# Antibody substitutions against a TF-B3 domain-containing protein

The target was a TF-B3 domain-containing protein from Salicaceae.

Target sequence: MEQVAMEKALSKSDATNNRMELPMESLRNFPIPDGQNYFEFVAMDTVDRPWEFKVSTRNEGKYKKPWMSGQWGSYAHEKGLKKGDRVKLIMQVEGNGVRSYRITAERNLAMGIWIPVEDFAS

Starting antibody Fv, numbered sequentially along each chain: VH: EVQLVQSGAEVKKPGASVKVSCKASGYIRNILRIHWVRQAPGQGLEWIGYIVPNYNKPTYRRKFQGRVTMTADTSTSTVYMELSSLRSEDTAVYYCARLLFGDGDPDSFDYWGQGTLVTVSS VL: DVQVTQSPSSLSASVGDRVTITCRSSQSIDDIFGNNLLSWYLHKPGKAPQLLIYEASNRASGVPDRFSGSGSGTDFTLTISSLQPEDFATYYCQQDDGTTYTFGQGTKVEIK

This is the structural model for those sequences.
Amino acid sequence: MEQVAMEKALSKSDATNNRMELPMESLRNFPIPDGQNYFEFVAMDTVDRPWEFKVSTRNEGKYKKPWMSGQWGSYAHEKGLKKGDRVKLIMQVEGNGVRSYRITAERNLAMGIWIPVEDFAS
Amino acid sequence: EVQLVQSGAEVKKPGASVKVSCKASGYIRNILRIHWVRQAPGQGLEWIGYIVPNYNKPTYRRKFQGRVTMTADTSTSTVYMELSSLRSEDTAVYYCARLLFGDGDPDSFDYWGQGTLVTVSS
Amino acid sequence: DVQVTQSPSSLSASVGDRVTITCRSSQSIDDIFGNNLLSWYLHKPGKAPQLLIYEASNRASGVPDRFSGSGSGTDFTLTISSLQPEDFATYYCQQDDGTTYTFGQGTKVEIK
Repeated sequence: MEQVAMEKALSKSDATNNRMELPMESLRNFPIPDGQNYFEFVAMDTVDRPWEFKVSTRNEGKYKKPWMSGQWGSYAHEKGLKKGDRVKLIMQVEGNGVRSYRITAERNLAMGIWIPVEDFAS
Repeated sequence: EVQLVQSGAEVKKPGASVKVSCKASGYIRNILRIHWVRQAPGQGLEWIGYIVPNYNKPTYRRKFQGRVTMTADTSTSTVYMELSSLRSEDTAVYYCARLLFGDGDPDSFDYWGQGTLVTVSS
Repeated sequence: DVQVTQSPSSLSASVGDRVTITCRSSQSIDDIFGNNLLSWYLHKPGKAPQLLIYEASNRASGVPDRFSGSGSGTDFTLTISSLQPEDFATYYCQQDDGTTYTFGQGTKVEIK
């Protein structure tokens, strides 16, 4: 059963750095094991290319601030991401209990019409 | 605890095939890509390819395309690398590994199997 | 595939020497965007390779501070500021382009 694990329109910082800020409500879809502050996974893109990501938290005052790193910078660069692009992670729990992820990125063309960012490169 | 445990040494004749297993444990089982790297006597490390176990999706170095097959059994958290049409120059120690994608985060680690010696001789 | 070439192939040195190993890649890759393009490994016979440096300049956990990495673009350097007896080994650079992985041919560091 597939569900949206994370959806975000990128900030300028997200699109130009080696990590992006993860929406706090998304953290439940990246179950960090006891005894550590990160969760590593592979997401497949729209052409079945794998990308390794790491979702991590840090104590900053009384709030955890989650980030996604790993190959994020490489993904953003390869896809030509920029501020305002919408990134989604789609999750499915496999029969062995392990979560699988797909990642997509879209750009707003006009009036809520979202097109895969890859289509803008041609 | 994260471990990669490989099958034992193999002795093969030229023209045969060998299938090496690598069982993963800990939080990385089935969720991260697993690489295969070999070292022939007197030679350097040589990357063969990787597999993403949940997707049973391999990527092979061009040199090995057509001779290597990587598969996964997610029910046993085991990946396999099969090399066919063996030659004497395929004599090597074969490692499975989880290789670090560095992104500036602390606490990221490589994990390597113990190695499997494959000897190809008449 | 990205190709990486190490220099030298081997060297002889004494304990206490400063050792420099270089790695050149066939493609320039910009690490400003957090791409982790180059790592350095130490490998001794009978043991699995050990990660020393990741992201060109970051020491892996537990690695002594005599090991340092530098460089960007196509040219990278591993420096051992004062060689110790346990540092006699073969050193590899390893580059990834996000899809494929390449090890250099190795640099064997031998006691003089």

All structures and effects here were computed, not measured, with each outcome resting on a model's assessment of the predicted interface.

Trial 1. The substitution was heavy-chain Y55→V, in CDR-H2. The starting design, which served as the reference, had no reliable placement on the target, so the tyrosine's contacts were unknown. The outcome for predicted binding was a decline, and the substitution was dropped. Valine replaced an aromatic ring with a short, branched side chain, but the variant's placement was also uncertain, leaving the result unexplained.

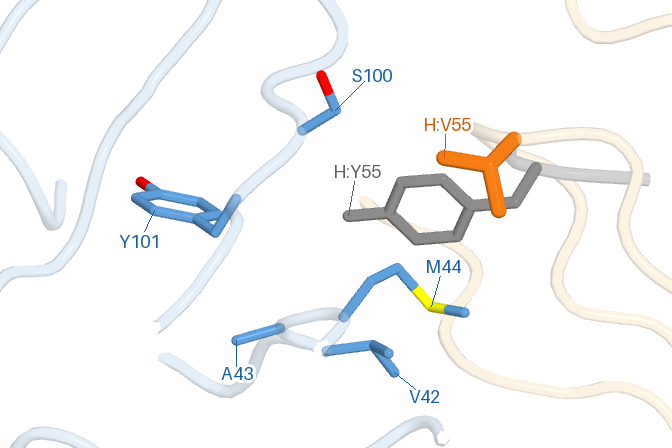
Heavy-chain Y55→V, with the old side chain in gray, the new one in orange, and target residues including V42, M44 and S100 in blue. Each close-up shows one of several predicted models, with close polar atoms joined by dashes; the text counts only contacts that most of the models share.

Trial 2. Heavy-chain R98→A in CDR-H3 was paired with light-chain F33→N in CDR-L1. Neither original residue had known partners. The variant underperformed the reference in modelled binding and found no convincing position on the target. It gave up both a positive charge and an aromatic ring, and either loss could have mattered.

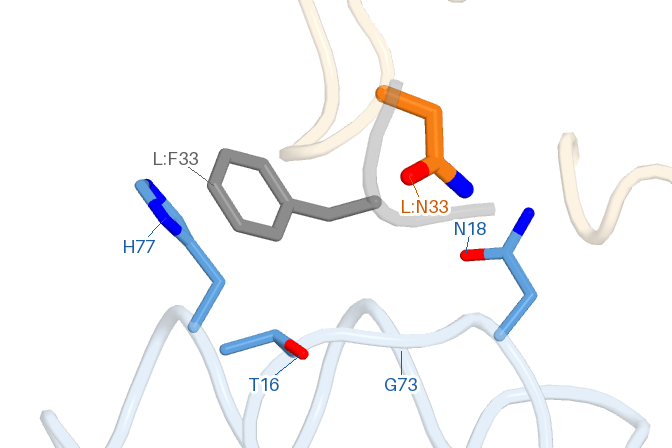
Light-chain F33→N, shown with target T16, N18, G73 and H77.

Trial 3. Heavy-chain L32→I and R33→Y altered neighbours in CDR-H1, both without established contacts. The pair appeared to leave predicted affinity lower. Isoleucine moved a branch closer to the backbone, while tyrosine replaced a flexible, charged side chain with a neutral ring. No dependable complex emerged to explain the decline.

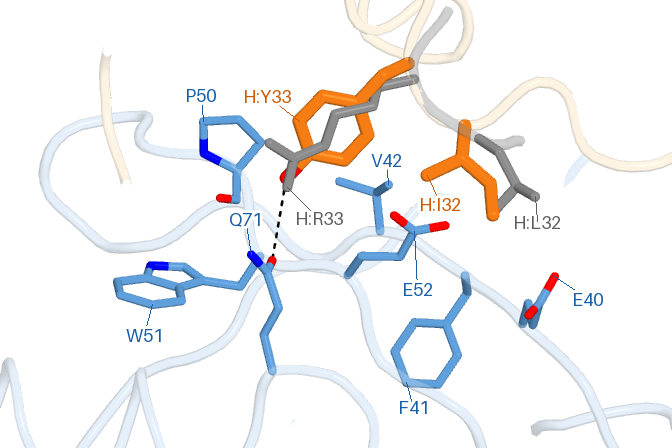
Heavy-chain L32→I and R33→Y, with target residues including E40, F41, E52 and Q71.

Trial 4. Heavy-chain Y50→R in CDR-H2 came with light-chain D97→S in CDR-L3, again at positions whose partners were unknown. With these introduced, computed affinity fell. Both made the antibody more positive, but its placement remained too uncertain to tell whether charge was responsible.

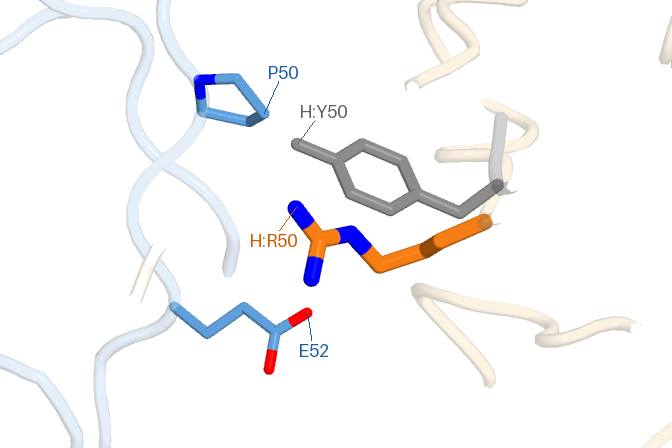
Heavy-chain Y50→R, shown with target P50 and E52.

Trial 5. The substitutions were heavy-chain Y55→M in CDR-H2 and S108→W in CDR-H3, where no contacts could be assigned. The result was weaker predicted binding, still without a trustworthy complex. Trading a ring for flexible methionine might have hurt, as might putting bulky tryptophan in place of a small serine.

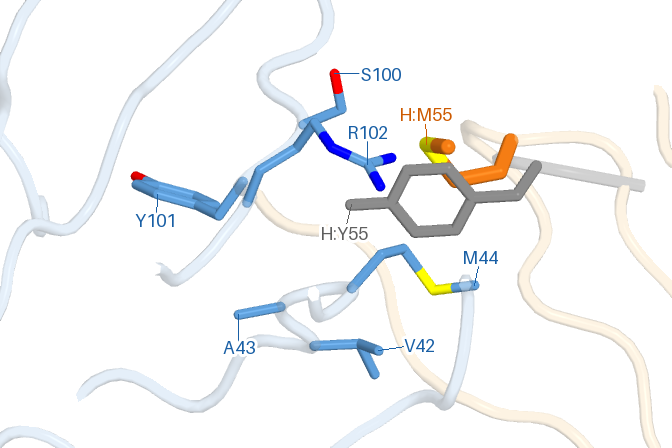
Heavy-chain Y55→M, with target residues including M44, S100 and R102.

Trial 6. Heavy-chain R98→A was combined with heavy-chain S108→T, both at CDR-H3 positions with undetermined contacts. This variant's modelled binding fell short of the reference, which remained the starting design. Its placement was unreliable too. Both variants lacking heavy-chain R98 had now fared worse, hinting that the arginine was useful, although neither had removed it alone.

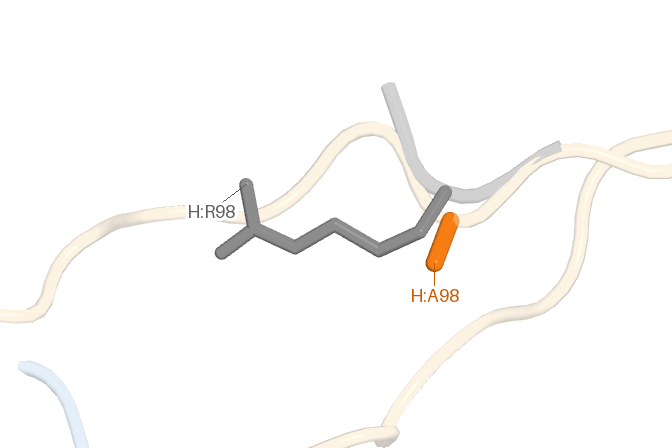
Heavy-chain R98→A, with the old binder overlaid on the new pose and no target residue near enough to draw.

Trial 7. Heavy-chain Y55→F in CDR-H2 accompanied heavy-chain D103→N in CDR-H3. What the old residues touched was unknown. The pair appeared to leave predicted affinity higher, and the variant became the reference. The antibody now had a credible placement, with heavy-chain F55 resting against target M44 and R102, and heavy-chain N103 grazing target N18 and G70. Phenylalanine keeps the ring that valine and methionine lacked but sheds tyrosine's hydroxyl, which may have suited the target's methionine and the hydrocarbon stretch of its arginine. Removing the aspartate's charge could also have helped, so neither substitution could claim the credit.

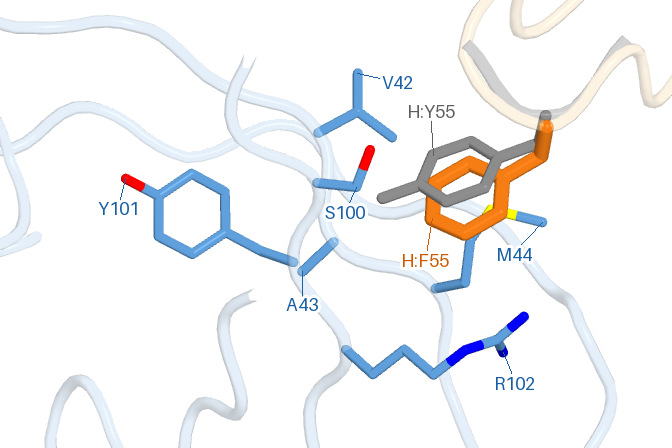
Heavy-chain Y55→F, with target residues including V42, M44, S100 and R102.

Trial 8. Light-chain I32→Y in CDR-L1 was paired with light-chain T99→Q in CDR-L3. The isoleucine had lain against target H77, while the threonine had no consistent partner. With both introduced, expected affinity rose, and the pair was carried forward. Light-chain Y32 kept the contact with target H77, and light-chain Q99 reached target R49. An aromatic ring may have matched the histidine better, and glutamine's extra length probably bridged a gap, but their contributions were not separated.

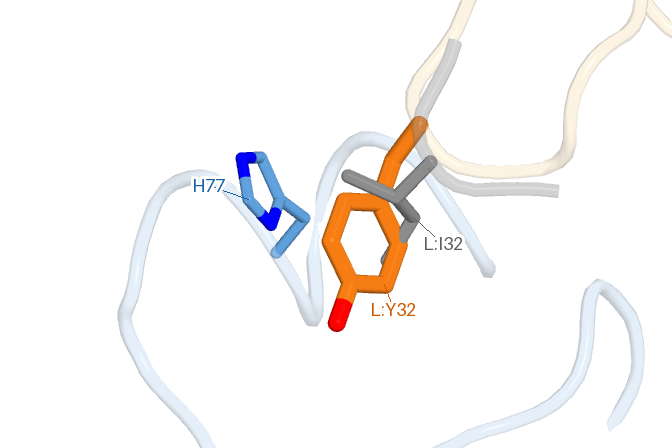
Light-chain I32→Y, shown with target H77.

Trial 9. Heavy-chain N30→K changed a CDR-H1 residue that had sat against target V98. The outcome was a large decline in predicted binding. The lysine made no lasting contact, and the surrounding interface shifted. Heavy-chain L32 gained contact with target V42 and E52, and heavy-chain R33 hydrogen-bonded to the backbone of target P50, but heavy-chain Y27 and F55 lost touch with target P33 and R102, respectively. A long, charged side chain was probably a poor neighbour for the target's nonpolar V98. The asparagine stayed.

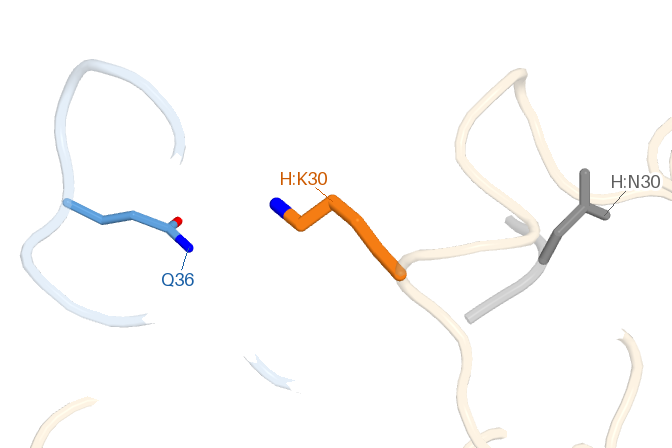
Heavy-chain N30→K and target Q36, with the old binder overlaid on the new pose.

Trial 10. Heavy-chain R33→H replaced a CDR-H1 arginine that had engaged target E52 through a salt bridge, packing and a backbone hydrogen bond, and had also hydrogen-bonded to target Q71. The variant's computed binding trailed the reference by a wide margin, and the antibody could no longer be placed reliably. Histidine is shorter and mostly uncharged at neutral pH, so it likely lacked the reach and charge to sustain that network.

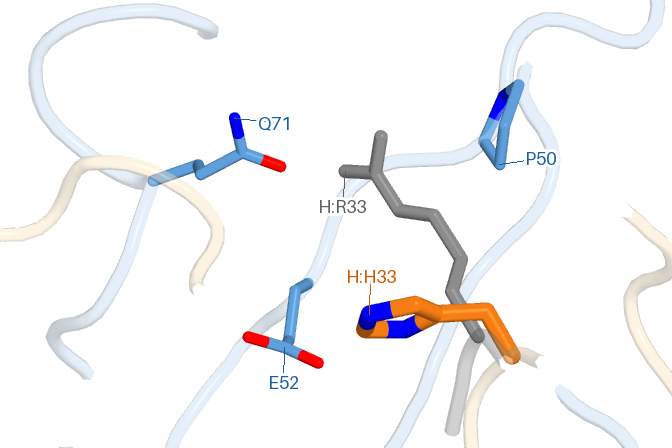
Heavy-chain R33→H, shown with target P50, E52 and Q71.

Trial 11. Heavy-chain Y50→V in CDR-H2 came with light-chain F33→A in CDR-L1. The tyrosine had leaned on target P50, and the phenylalanine had covered target T16, N17, N18 and G73. Together the substitutions appeared to lower modelled affinity, and neither was kept. Heavy-chain V50 had no persistent contact, while light-chain A33 retained only target N18. The smaller side chains probably left bare some surface that the rings had covered, though the cost of each was unknown.

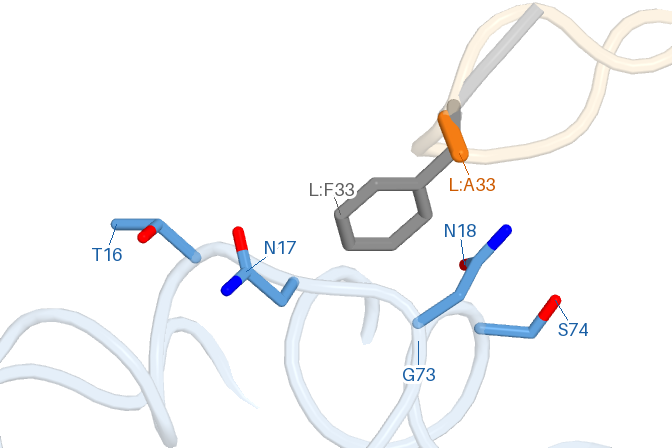
Light-chain F33→A, with target residues including T16, N17, N18 and G73.

Trial 12. Light-chain D31→Y replaced a CDR-L1 aspartate that had only brushed target S74. With tyrosine introduced, predicted affinity rose sharply, giving a new reference. The tyrosine itself had no regular partner on the target. Elsewhere, heavy-chain I31 gained packing against target F41, and heavy-chain N54 met target V98 and hydrogen-bonded to target S100, while heavy-chain Y27 lost target P33. The local contacts did not explain the gain. A change in loop shape or charge may have let the whole antibody settle differently.

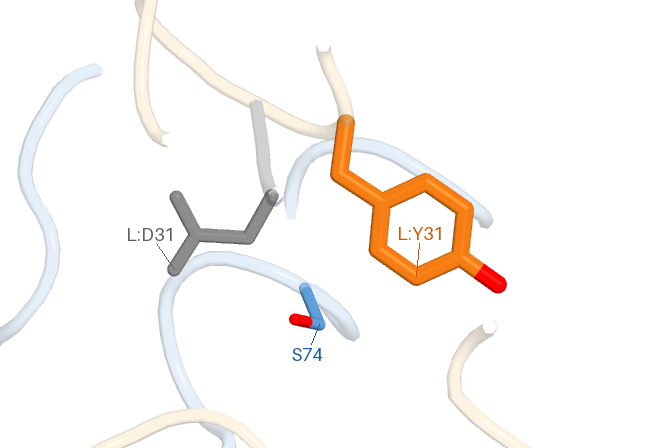
Light-chain D31→Y, shown with target S74.

Trial 13. Heavy-chain I28→T and I31→L were made together in CDR-H1. The first isoleucine had no stable contact, whereas the second had nestled against target F39 and F41 and shared a backbone-to-backbone hydrogen bond with target V42. The result was a drop in expected binding. Heavy-chain T28 and L31 merely skimmed target P33 and V42, respectively. Heavy-chain Y27 also lost target Y38 and E40, and heavy-chain N30 lost target V98. The shape of heavy-chain I31 may have helped seat the loop along the target strand, although the threonine could also have disturbed it.

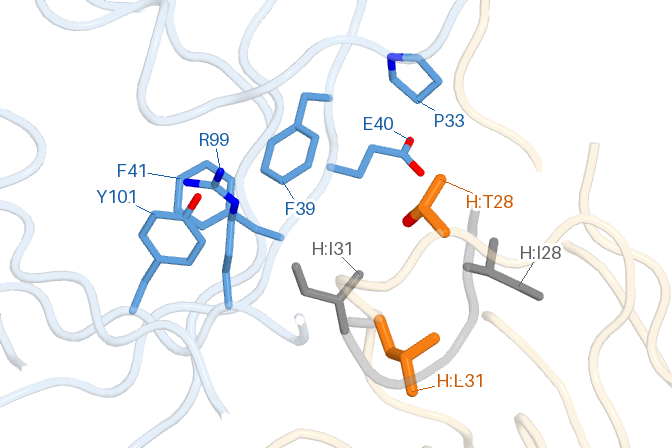
Heavy-chain I28→T and I31→L, with target residues including P33, F39, E40 and F41.

Trial 14. Heavy-chain L32→V was combined with heavy-chain R33→H in CDR-H1. The leucine had pressed against target E40, F41 and E52, while the arginine had formed a salt bridge with target E52 and a hydrogen bond with target Q71. The variant greatly underperformed the reference in predicted binding, and its placement became uncertain. Histidine alone had done similar damage in trial 10, so losing the arginine was a plausible cause, and the valine's effect remained unclear.

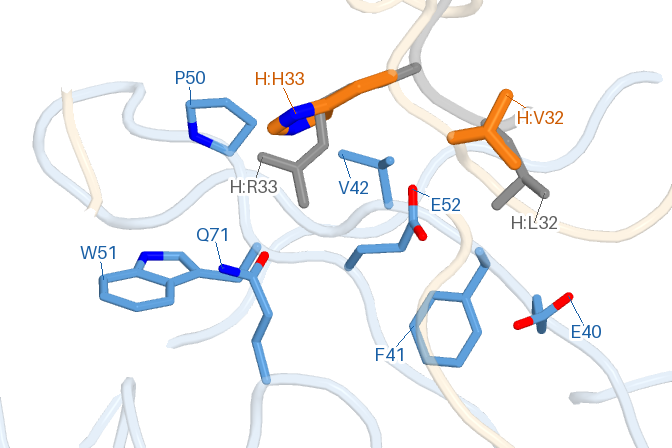
Heavy-chain L32→V and R33→H overlaid on the earlier design's pose, with target residues including E40, F41, E52 and Q71.

The best design overall came from trial 12. It carried heavy-chain Y55→F and D103→N with light-chain D31→Y, I32→Y and T99→Q. Its predicted binding was far better than that of the starting design, and its interface was modelled with confidence.

Final sequence: VH: EVQLVQSGAEVKKPGASVKVSCKASGYIRNILRIHWVRQAPGQGLEWIGYIVPNFNKPTYRRKFQGRVTMTADTSTSTVYMELSSLRSEDTAVYYCARLLFGNGDPDSFDYWGQGTLVTVSS VL: DVQVTQSPSSLSASVGDRVTITCRSSQSIDYYFGNNLLSWYLHKPGKAPQLLIYEASNRASGVPDRFSGSGSGTDFTLTISSLQPEDFATYYCQQDDGQTYTFGQGTKVEIK

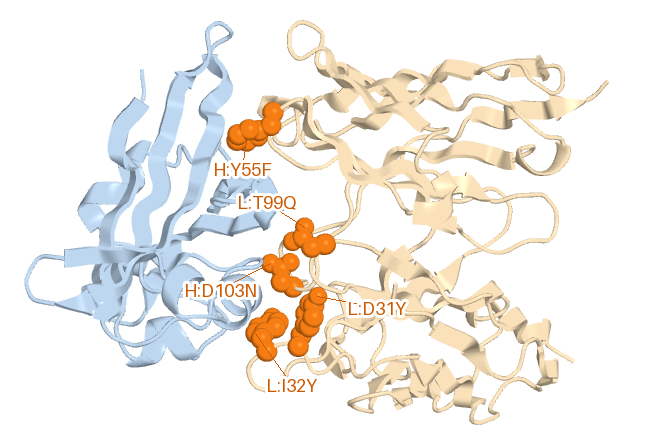
The final complex, with the target in pale blue, the binder in pale orange, and side chains that differ from the start as orange spheres.

The predictions favored a binder that set CDR-H1 against the target's strands and met their acidic residues with arginine. Heavy-chain R33, linked to target E52 and Q71, had the clearest support, and heavy-chain R98 formed salt bridges with target E40 and E52 in the final model. Nonpolar heavy-chain I31 and L32 packed around target F41, flanked by aromatic heavy-chain Y27 on target Y38 and compact, neutral heavy-chain N30 and N54 on target V98.

Around that core, the favored design placed rings at heavy-chain Y50 against target P50, heavy-chain F55 against target M44 and R102, light-chain Y32 against target H77, and light-chain F33 against target T16, N17 and G73. Light-chain Q99 extended to target R49. Most of these preferences rested on paired substitutions, whereas tyrosine over aspartate at light-chain position 31 was favored on its own, apparently through an indirect effect. The predictions argued most strongly against lysine at heavy-chain position 30 and histidine at heavy-chain position 33, and more tentatively against removing heavy-chain R98, reshaping the nonpolar side chains of CDR-H1, or shrinking the contacting rings.